Target, luciferase domain-containing protein from Gemmatimonadota: MTGAEREAFALRVMKEVRRWPGVQMRTHVNPLAEDPDDGIEFRLYGRQIGHVHHDCSVHVSLTRALKQTVIEQGLALPLVQAGSPAWVAFLPEIPEDAQRVIWLLRLNYVRLRRQRLSPDAAAASELLREHEGALGELTPSIATVLQRTQARAPRPLPPMT
Starting binder, a 63-residue minibinder of three helices: MELTPFEEQAVREFRKYLKAGDYGKAAELMDEYVEHIAKHADPDDADQHYQRLMELFAYVRRQ

Predicted complex (target, then binder):
């Protein structure tokens, strides 16, 4: 993509995703870079949904199971990184690829909303249905994986030796 | 939010190398902690540990 195309892509993603209820935008930080500003990051409930780098490469933090199904269906690429079992990558080639990136981020947004939905929050249920509708028709494998994930506190790790 | 002993150690060491300007050792430290997560975390927990660790390193970097 050209510089103008990269700008149009990033603007389309930001304009849509920042409007989703509960989503916060912040600078994506590379803690090892001399300039740590490495793009834009979207967050919900203290969890990162995903981020867009300045070069428009995109990483999305799914579950291990969602990652497997999304990659098998050619919807994203694996992110090759040790200790990061749930991330996928997307490399946009045209500005219209923003639609696929928004879809990936929405898949993750719906997952996180389902895990934290209060049973007595009718307005939250309406929001969830609207975003599920915007995902369109899901394959049975994605739909099944989307329904079964549960939020829990992770088990503590032993200290480094 | 309260830090676990694992997280306290990671933050302390990372801050030390950043204050020294030793990004090489900071990168090695990060790789060691990521490898520790890969080796010891329950597979269902590994991404949450990774994300939280990266958040802590990003926080320290911005200070």
């Amino acid at each position: 993509m050209t510089g103008a195309e990269r700008e149009a892509f990033a603007l389309r993603v930001m304009k849509e995703v920042r409007r989703w209820p509960g989503v916060q935008m912040r600078t994506h930080v590379n803690p090892l870079a001399e300039d740590p500003d490495d793009g834009i990051e979207f967050r919900l409930y203290g969890r990162q949904i995903g981020h867009v780098h300045h070069d428009c490469s995109v990483h999305v933090s799914l579950t291990r199971a969602l990652k497997q199904t999304v990659i098998e269906q050619g919807l994203a690429l694996p992110l090759v990184q040790a200790g990061s079992p749930a991330w996928v990558a997307f490399l946009p080639e045209i500005p219209e690829d923003a639609q696929r990136v928004i879809w990936l981020l929405r898949l993750n947004y719906v997952r996180l909303r389902r895990q934290r939905l209060s049973p007595d929050a009718a307005a939250a249920s309406e929001l969830l249905r609207e975003h599920e509708g915007a995902l369109g028709e899901l394959t049975p494998s994605i739909a099944t994986v989307l329904q079964r994930t549960q939020a829990r506190a992770p088990r503590p790790l032993p200290p480094m030796t | 939010m309260e830090l676990t002993p694992f997280e306290e150690q990671a933050v302390r060491e990372f801050r030390k190398y950043l204050k020294a300007g030793d990004y090489g050792k900071a990168a090695e430290l990060m790789d060691e902690y990521v490898e520790h997560i890969a080796k010891h975390a329950d597979p269902d927990d590994a991404d949450q540990h990774y994300q939280r660790l990266m958040e802590l390193f990003a926080y320290v970097r911005r200070q």

Every structure and every binding effect in these notes is computed; none has been measured in a laboratory.

The site on the target has three kinds of surface. One is a nonpolar loop around P31 and L32, with A33, E34, D35 and P36 beside it. The second is a patch of strands carrying R43, R47, S61 and W87, with R64 on a nearby helix and the loop residues G83 to A86 close by. The third is a late loop running from R152 to M160, which has arginines at one end and mostly nonpolar residues at the other. Each design below changes the incumbent, the best binder so far. Before reading on from the description of a mutation, try to predict its effect.

## Design 1: F57E

The binder's F57, on helix 3, packs against the target's P31. The mutation puts a negatively charged glutamate there. In the model, F57E renders the binder less sticky toward the target, and the incumbent stays. E57 is not placed reliably enough to read its contacts. A likely reason is that a charged side chain is a poor partner for a nonpolar proline.

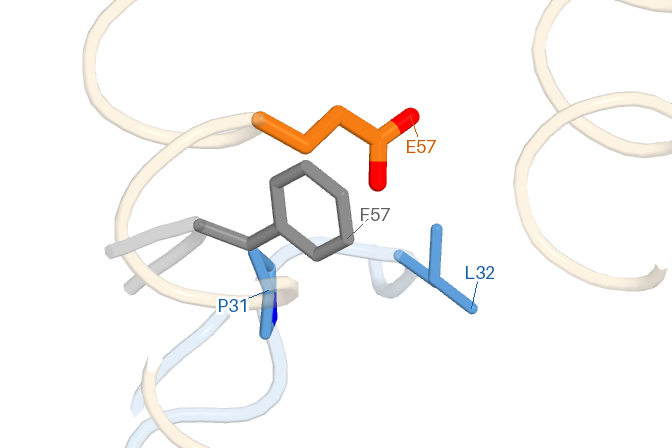
F57E, with the old side chain in gray, the new one in orange and the target's P31 and L32 in blue. Dashes in these pictures mark polar contacts in a single prediction; the discussion ignores those that don't recur across predictions.

## Design 2: L18K + Y23F + Y33V + R61L

L18 (helix 1) and Y23 (helix 2) lie at the edge of contact with the target's P31 and L32. Y33 (helix 2) packs on M160. R61 (helix 3) hydrogen-bonds to the backbone of P31, A33 and E34 and packs on P31 and P36. When the four mutations are introduced, the complex with the target is predicted to be weaker, so the incumbent stays. The new contacts cannot be read with confidence. Leucine cannot make arginine's hydrogen bonds, which may contribute, but the four effects are not separated.

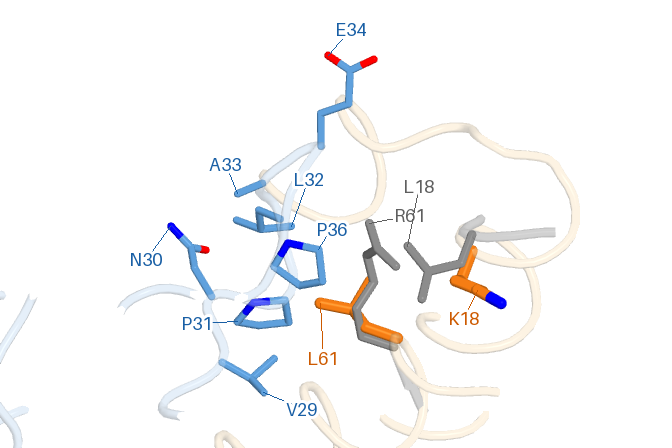
R61L and L18K laid onto the earlier design's pose, near the target's V29 to A33, E34 and P36.

## Design 3: Q9E

Q9, on helix 1, hydrogen-bonds to the backbone of the target's M160 and packs on the same residue. Probably, by the model's estimate, Q9E leaves the binder binding the target just as tightly, and the incumbent is kept. E9 only grazes M160 and the hydrogen bond is gone, which suggests that this bond adds little.

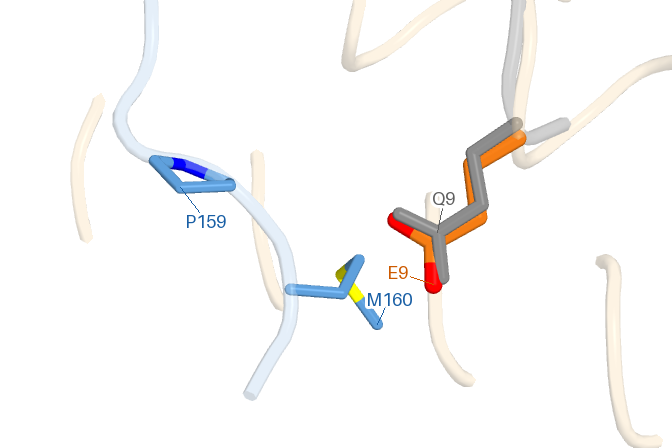
Q9E beside the target's P159 and M160.

## Design 4: F57Y

Position 57 again, with F57 still packed on the target's P31. Tyrosine keeps the aromatic ring and adds a hydroxyl. The F57Y variant is predicted to be a weaker binder than the incumbent, which stays. Y57's contacts are too uncertain to describe. Perhaps the added polar group is unwelcome against this nonpolar surface, which would also fit the result for glutamate.

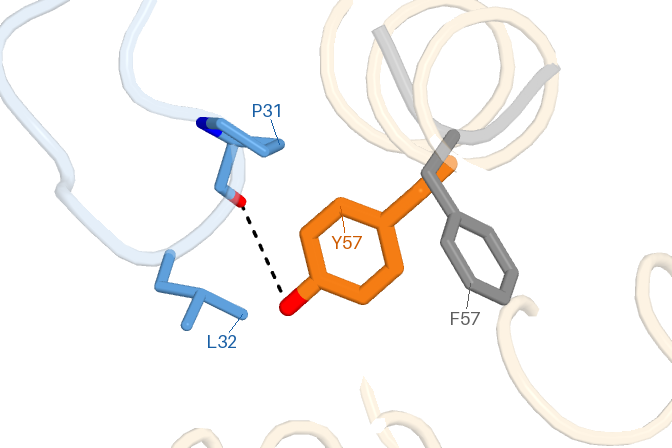
F57Y near the target's P31 and L32.

## Design 5: P43D

P43 sits in the loop between helices 2 and 3, just within reach of the target's R64. P43D within the binding region is predicted to favor binding to the target, and it becomes the new incumbent. D43 packs on R64 and forms a salt bridge with it, and the backbone of the binder's A38 gains a hydrogen bond to R64. The binder's Y50 loses its hydrogen bond to Q81. The likely gain is the pairing of opposite charges.

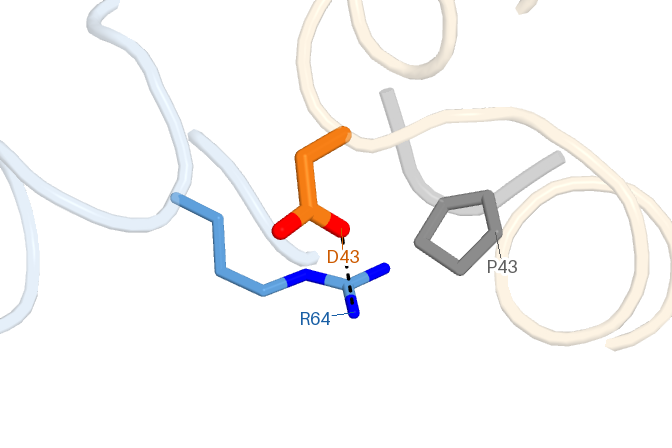
P43D facing the target's R64.

## Design 6: E32P + D42N + D47F + Q51K

E32 (helix 2) lies at the margin of M160. D42 (loop) forms salt bridges with the target's R152 and R155. D47 (helix 3) forms one with R47, hydrogen-bonds to S61 and W87, and packs on A86. Q51 (helix 3) hydrogen-bonds to S61 and to the backbone of the target's Q48, and packs on Q48 and W87. In the model, the four mutations render the binder far less sticky toward the target, and the incumbent stays. No dependable contacts emerge for the new residues. Two acids that pair with arginines are lost, a plausible part of the cost, though the mutations came together.

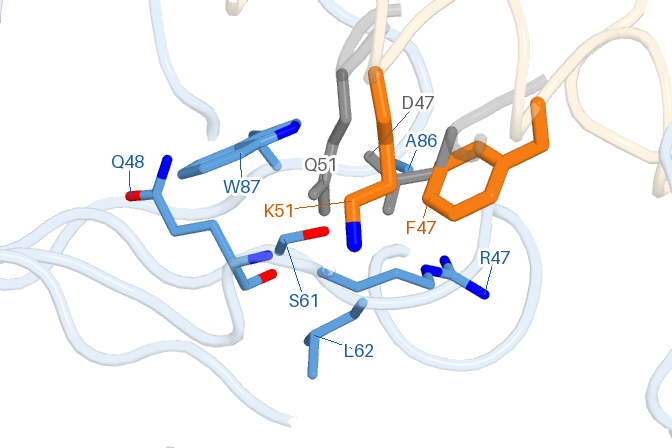
D47F and Q51K laid onto the earlier design's pose, near the target's R47, Q48, S61, L62, A86 and W87.

## Design 7: H49I

H49, on helix 3, packs on the target's P154 and L157 and hydrogen-bonds to the backbone of R155. When H49I is introduced, the complex with the target is predicted to be much tighter, and this design becomes the incumbent. I49 gives up the hydrogen bond but keeps both packing contacts. Elsewhere, the binder's Y23 now packs on A33. A nonpolar side chain probably suits these nonpolar neighbors better.

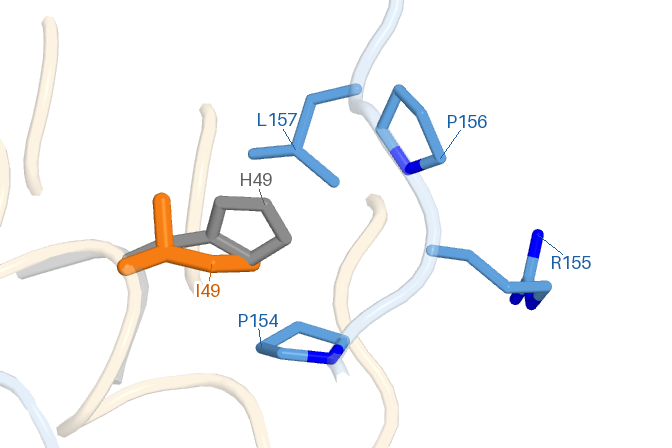
H49I against the target's P154, R155, P156 and L157.

## Design 8: F14P + D31E + E32L + R61E

F14 (helix 1) packs on the target's P31 and L32, D31 (helix 2) on A82, and E32 barely reaches M160. R61 holds the backbone of P31, A33 and E34 and packs on P31 and P36. Probably, the model suggests, the four mutations leave the binder binding the target far less tightly; the incumbent stays. The new side chains have no trustworthy placement. R61E puts a negative charge near the target's E34, which may hurt, but no single mutation can be blamed.

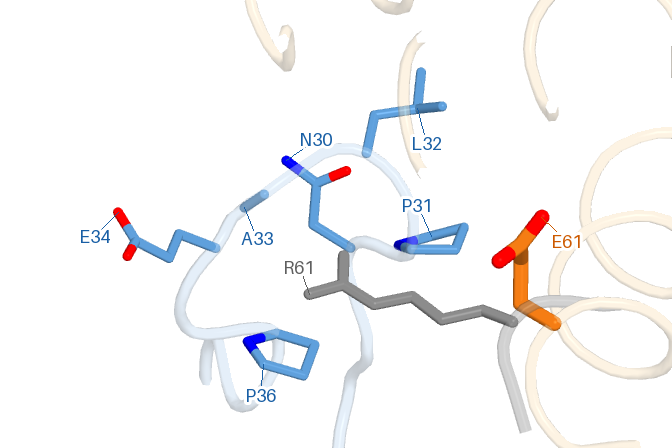
R61E near the target's N30, P31, L32, A33, E34 and P36.

## Design 9: T4M + Y23H + H36V + D47Y

T4 (loop) packs on the target's P156. Y23 packs on L32, A33 and E34. H36 (helix 2) packs on L157, P158 and M160 and hydrogen-bonds to the backbone of P158. D47 keeps its salt bridge with R47 and its hydrogen bonds to S61, W87 and now S84. This variant is predicted to be a far weaker binder than the incumbent, which stays. The pose shifts: M4, H23 and V36 make no lasting contact, while Y47 packs on G83 and W87. Tyrosine cannot replace the acid's salt bridge, one possible factor among four.

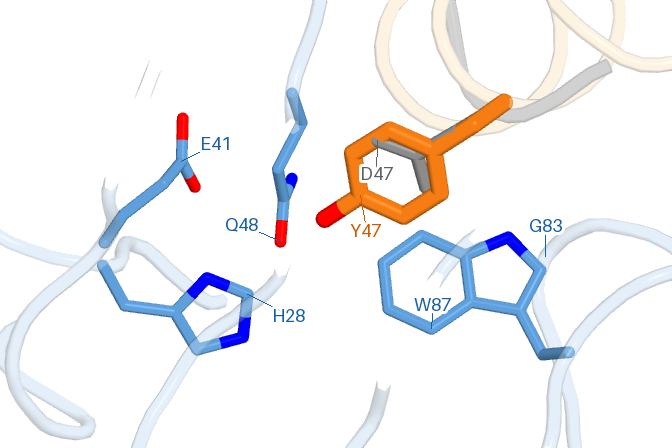
D47Y, with the old binder laid onto the new pose, near the target's H28, E41, Q48, G83 and W87.

## Design 10: Y23I

Here position 23 is changed alone. Y23, on helix 2, packs on the target's L32, A33 and E34. Y23I within the binding region is predicted to disfavor binding strongly, so the incumbent is unchanged. I23 holds no steady contact with the target, and the binder's H36 loses its hydrogen bond to the backbone of P158. Isoleucine lacks tyrosine's aromatic ring, probably too great a loss here.

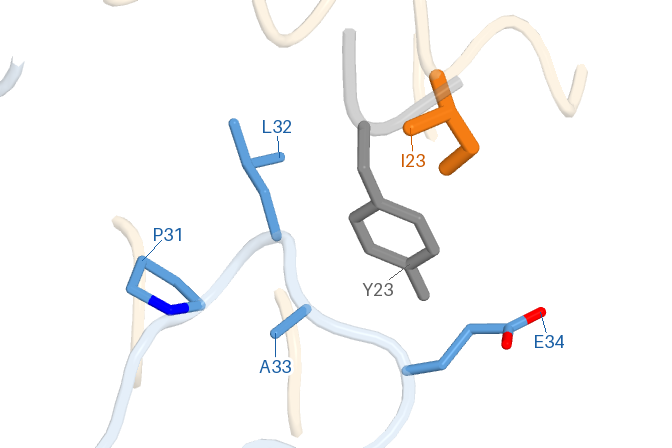
Y23I near the target's P31, L32, A33 and E34.

## Design 11: P5G + Y33Q + Q48L + I49Y

P5 (helix 1) packs on the target's P159, and Y33 on M160. Q48 (helix 3) packs on R47 and P154, and I49 on P154 and L157. In the model, the combination renders the binder far less sticky toward the target, and the incumbent stays. G5 touches nothing steadily, Q33 still packs on M160, and L48 keeps only P154. Y49 keeps its packing and adds a hydrogen bond to the backbone of R155. The local contacts are largely preserved, so they do not explain so large a loss.

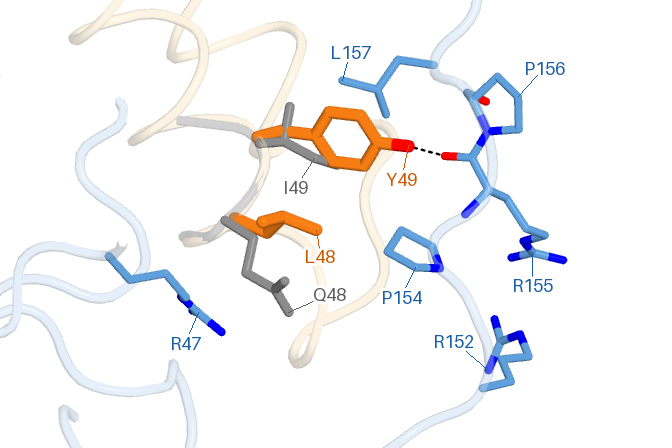
I49Y and Q48L near the target's R47, R152, P154, R155, P156 and L157.

## Design 12: F6W + Y33K + A38I + E55D

F6 (helix 1) packs on the target's L157, and Y33 on M160. A38 (helix 2) hydrogen-bonds to R64 through its backbone. E55 (helix 3) forms salt bridges with R26 and R43 but lies close to the target's E41, a like charge. When these four mutations are introduced, the complex is predicted to be tighter, and the design becomes the incumbent. The pose shifts. W6 and K33 have no steady contact, I38 packs on P85, and D55 keeps the salt bridge with R43. The binder's D44 and D45 gain salt bridges with R152 and R155, respectively. Those new charge pairs may help, but the credit cannot be divided.

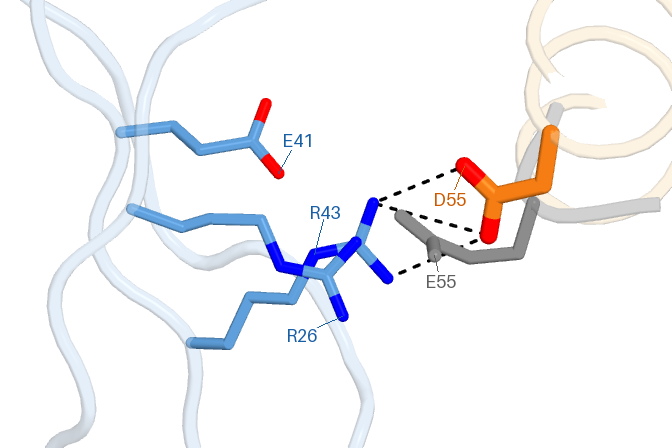
E55D near the target's R26, E41 and R43.

## Design 13: P5L + Y23H + F57V + R61Y

P5 now just brushes the target's M160. Y23 packs on L32, A33 and E34, F57 on P31 and L32, and R61 on P36 while hydrogen-bonding to the backbone of P31, A33 and E34. Probably, on the model's evidence, these mutations leave the binder binding far less tightly, and the incumbent stays. L5 finds no partner, H23 makes only light contacts, V57 keeps P31 alone, and Y61 packs on P31 and P36 without the hydrogen bonds. Smaller or less polar replacements may weaken the hold on this loop, though their shares are unknown.

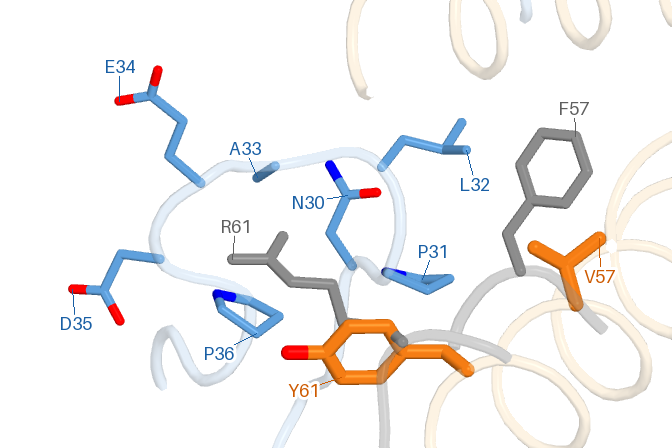
R61Y and F57V near the target's N30 to A33, E34, D35 and P36.

## Design 14: P5A

This design changes P5 alone, at the start of helix 1, where it barely meets the target's M160. The P5A variant is predicted to be a far weaker binder than the incumbent, which stays. A5 has no steady contact, and the pose shifts. W6 and H36 of the binder now pack on L157, and H40 on P158. With contacts gained and so little lost, the interface does not account for the result.

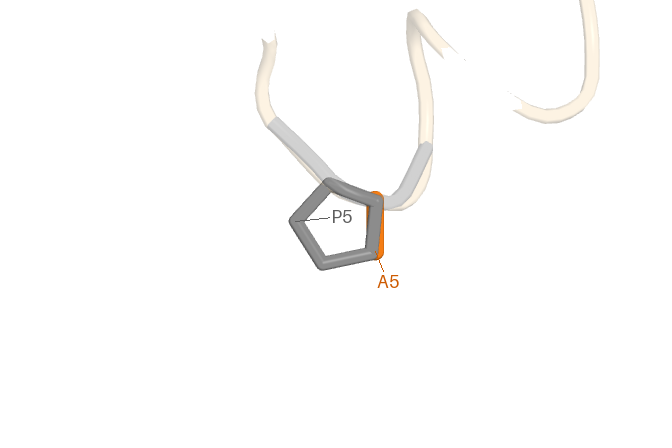
P5A, with the old binder laid onto the new pose and no target residue close enough to be drawn.

## Design 15: I38D

I38, on helix 2, packs on the target's P85. I38D within the binding region is predicted to have a neutral influence on binding, and the incumbent is kept. D38 still packs on P85 and adds a salt bridge with R64. The pose shifts, however, and the binder's D44 and D45 lose their salt bridges with R152 and R155. These changes may roughly cancel.

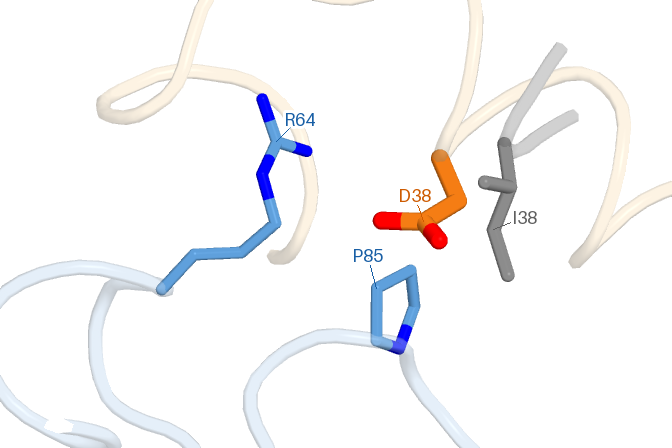
I38D near the target's R64 and P85.

## Design 16: E2D + F14Y + D47P + M54L

E2, in the leading loop, has no steady contact. F14 and M54 (helix 3) both pack on the target's P31 and L32. D47 pairs with R47 and hydrogen-bonds to S61 and W87. In the model, the set renders the binder less sticky toward the target; the incumbent stays. D2 still touches nothing, Y14 packs on P31 and hydrogen-bonds to its backbone, and L54 scarcely reaches P31. P47 packs on A86 but cannot form a salt bridge, a possible contributor among four changes.

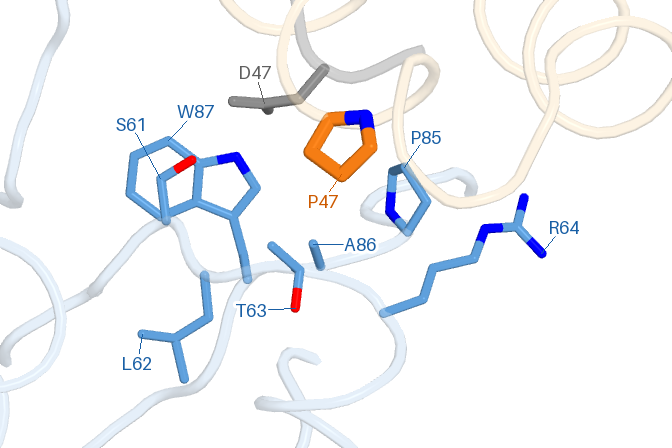
D47P near the target's S61, L62, T63, R64, P85, A86 and W87.

## Design 17: E7D

E7, on helix 1, makes no steady contact with the target. Aspartate keeps the charge on a shorter side chain. When E7D is introduced, the complex is predicted to be much weaker, and the incumbent stays. D7 also has no steady contact, while the binder's W6 gains packing on L157 and Y50 on W87. The contacts offer no explanation.

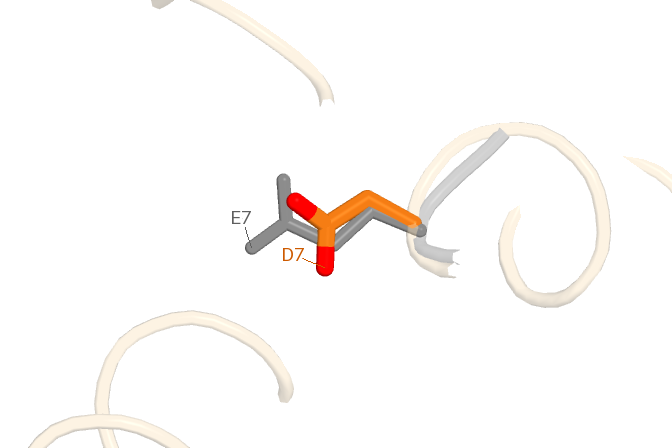
E7D, with the old binder laid onto the new pose and no target residue close enough to be drawn.

## The best design and its lessons

The best design is the one set by F6W + Y33K + A38I + E55D, which also carries P43D and H49I. It is predicted to bind far better than the starting binder.

Final binder: MELTPWEEQAVREFRKYLKAGDYGKAAELMDEKVEHIIKHADDDDADQIYQRLMDLFAYVRRQ

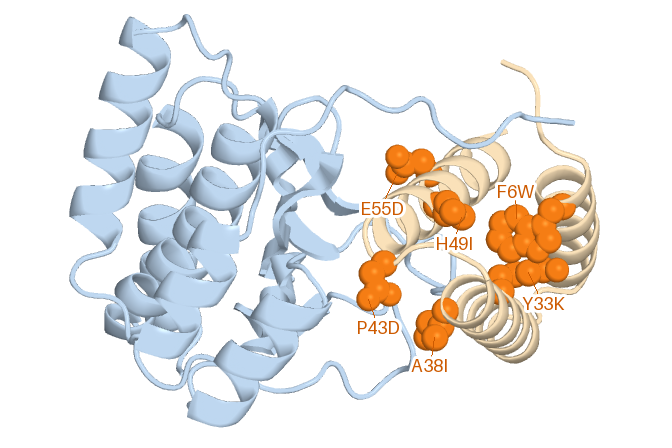
The whole final complex, with the target in pale blue, the binder in pale orange and the side chains that differ from the start as orange spheres.

The predictions favor a binder that meets this target's arginines with acids. D43 facing R64 has the clearest support, because it was tested alone. D47 facing R47 is next: phenylalanine, tyrosine and proline there all came in weaker designs, though always with other mutations. D42, D44 and D45 face R152 and R155, and D55 faces R43, but their separate worth is unproven.

Around P31 and L32, the predictions favor nonpolar side chains: F14, M54 and above all F57, where glutamate and tyrosine each cost binding alone. Y23 should stay aromatic, and tyrosine is the safest choice, since isoleucine alone is costly and phenylalanine and histidine appear only in weaker combinations. R61, which holds the loop's backbone, is best kept, though its replacements were never tested alone.

Near P154 and L157, isoleucine at position 49 is favored over histidine. Position 38 accepts isoleucine or aspartate, and position 9 tolerated glutamate in the starting binder. Finally, avoid casual changes at P5 and E7: both look peripheral, yet P5A and E7D are each predicted to be costly, for reasons the contacts do not show.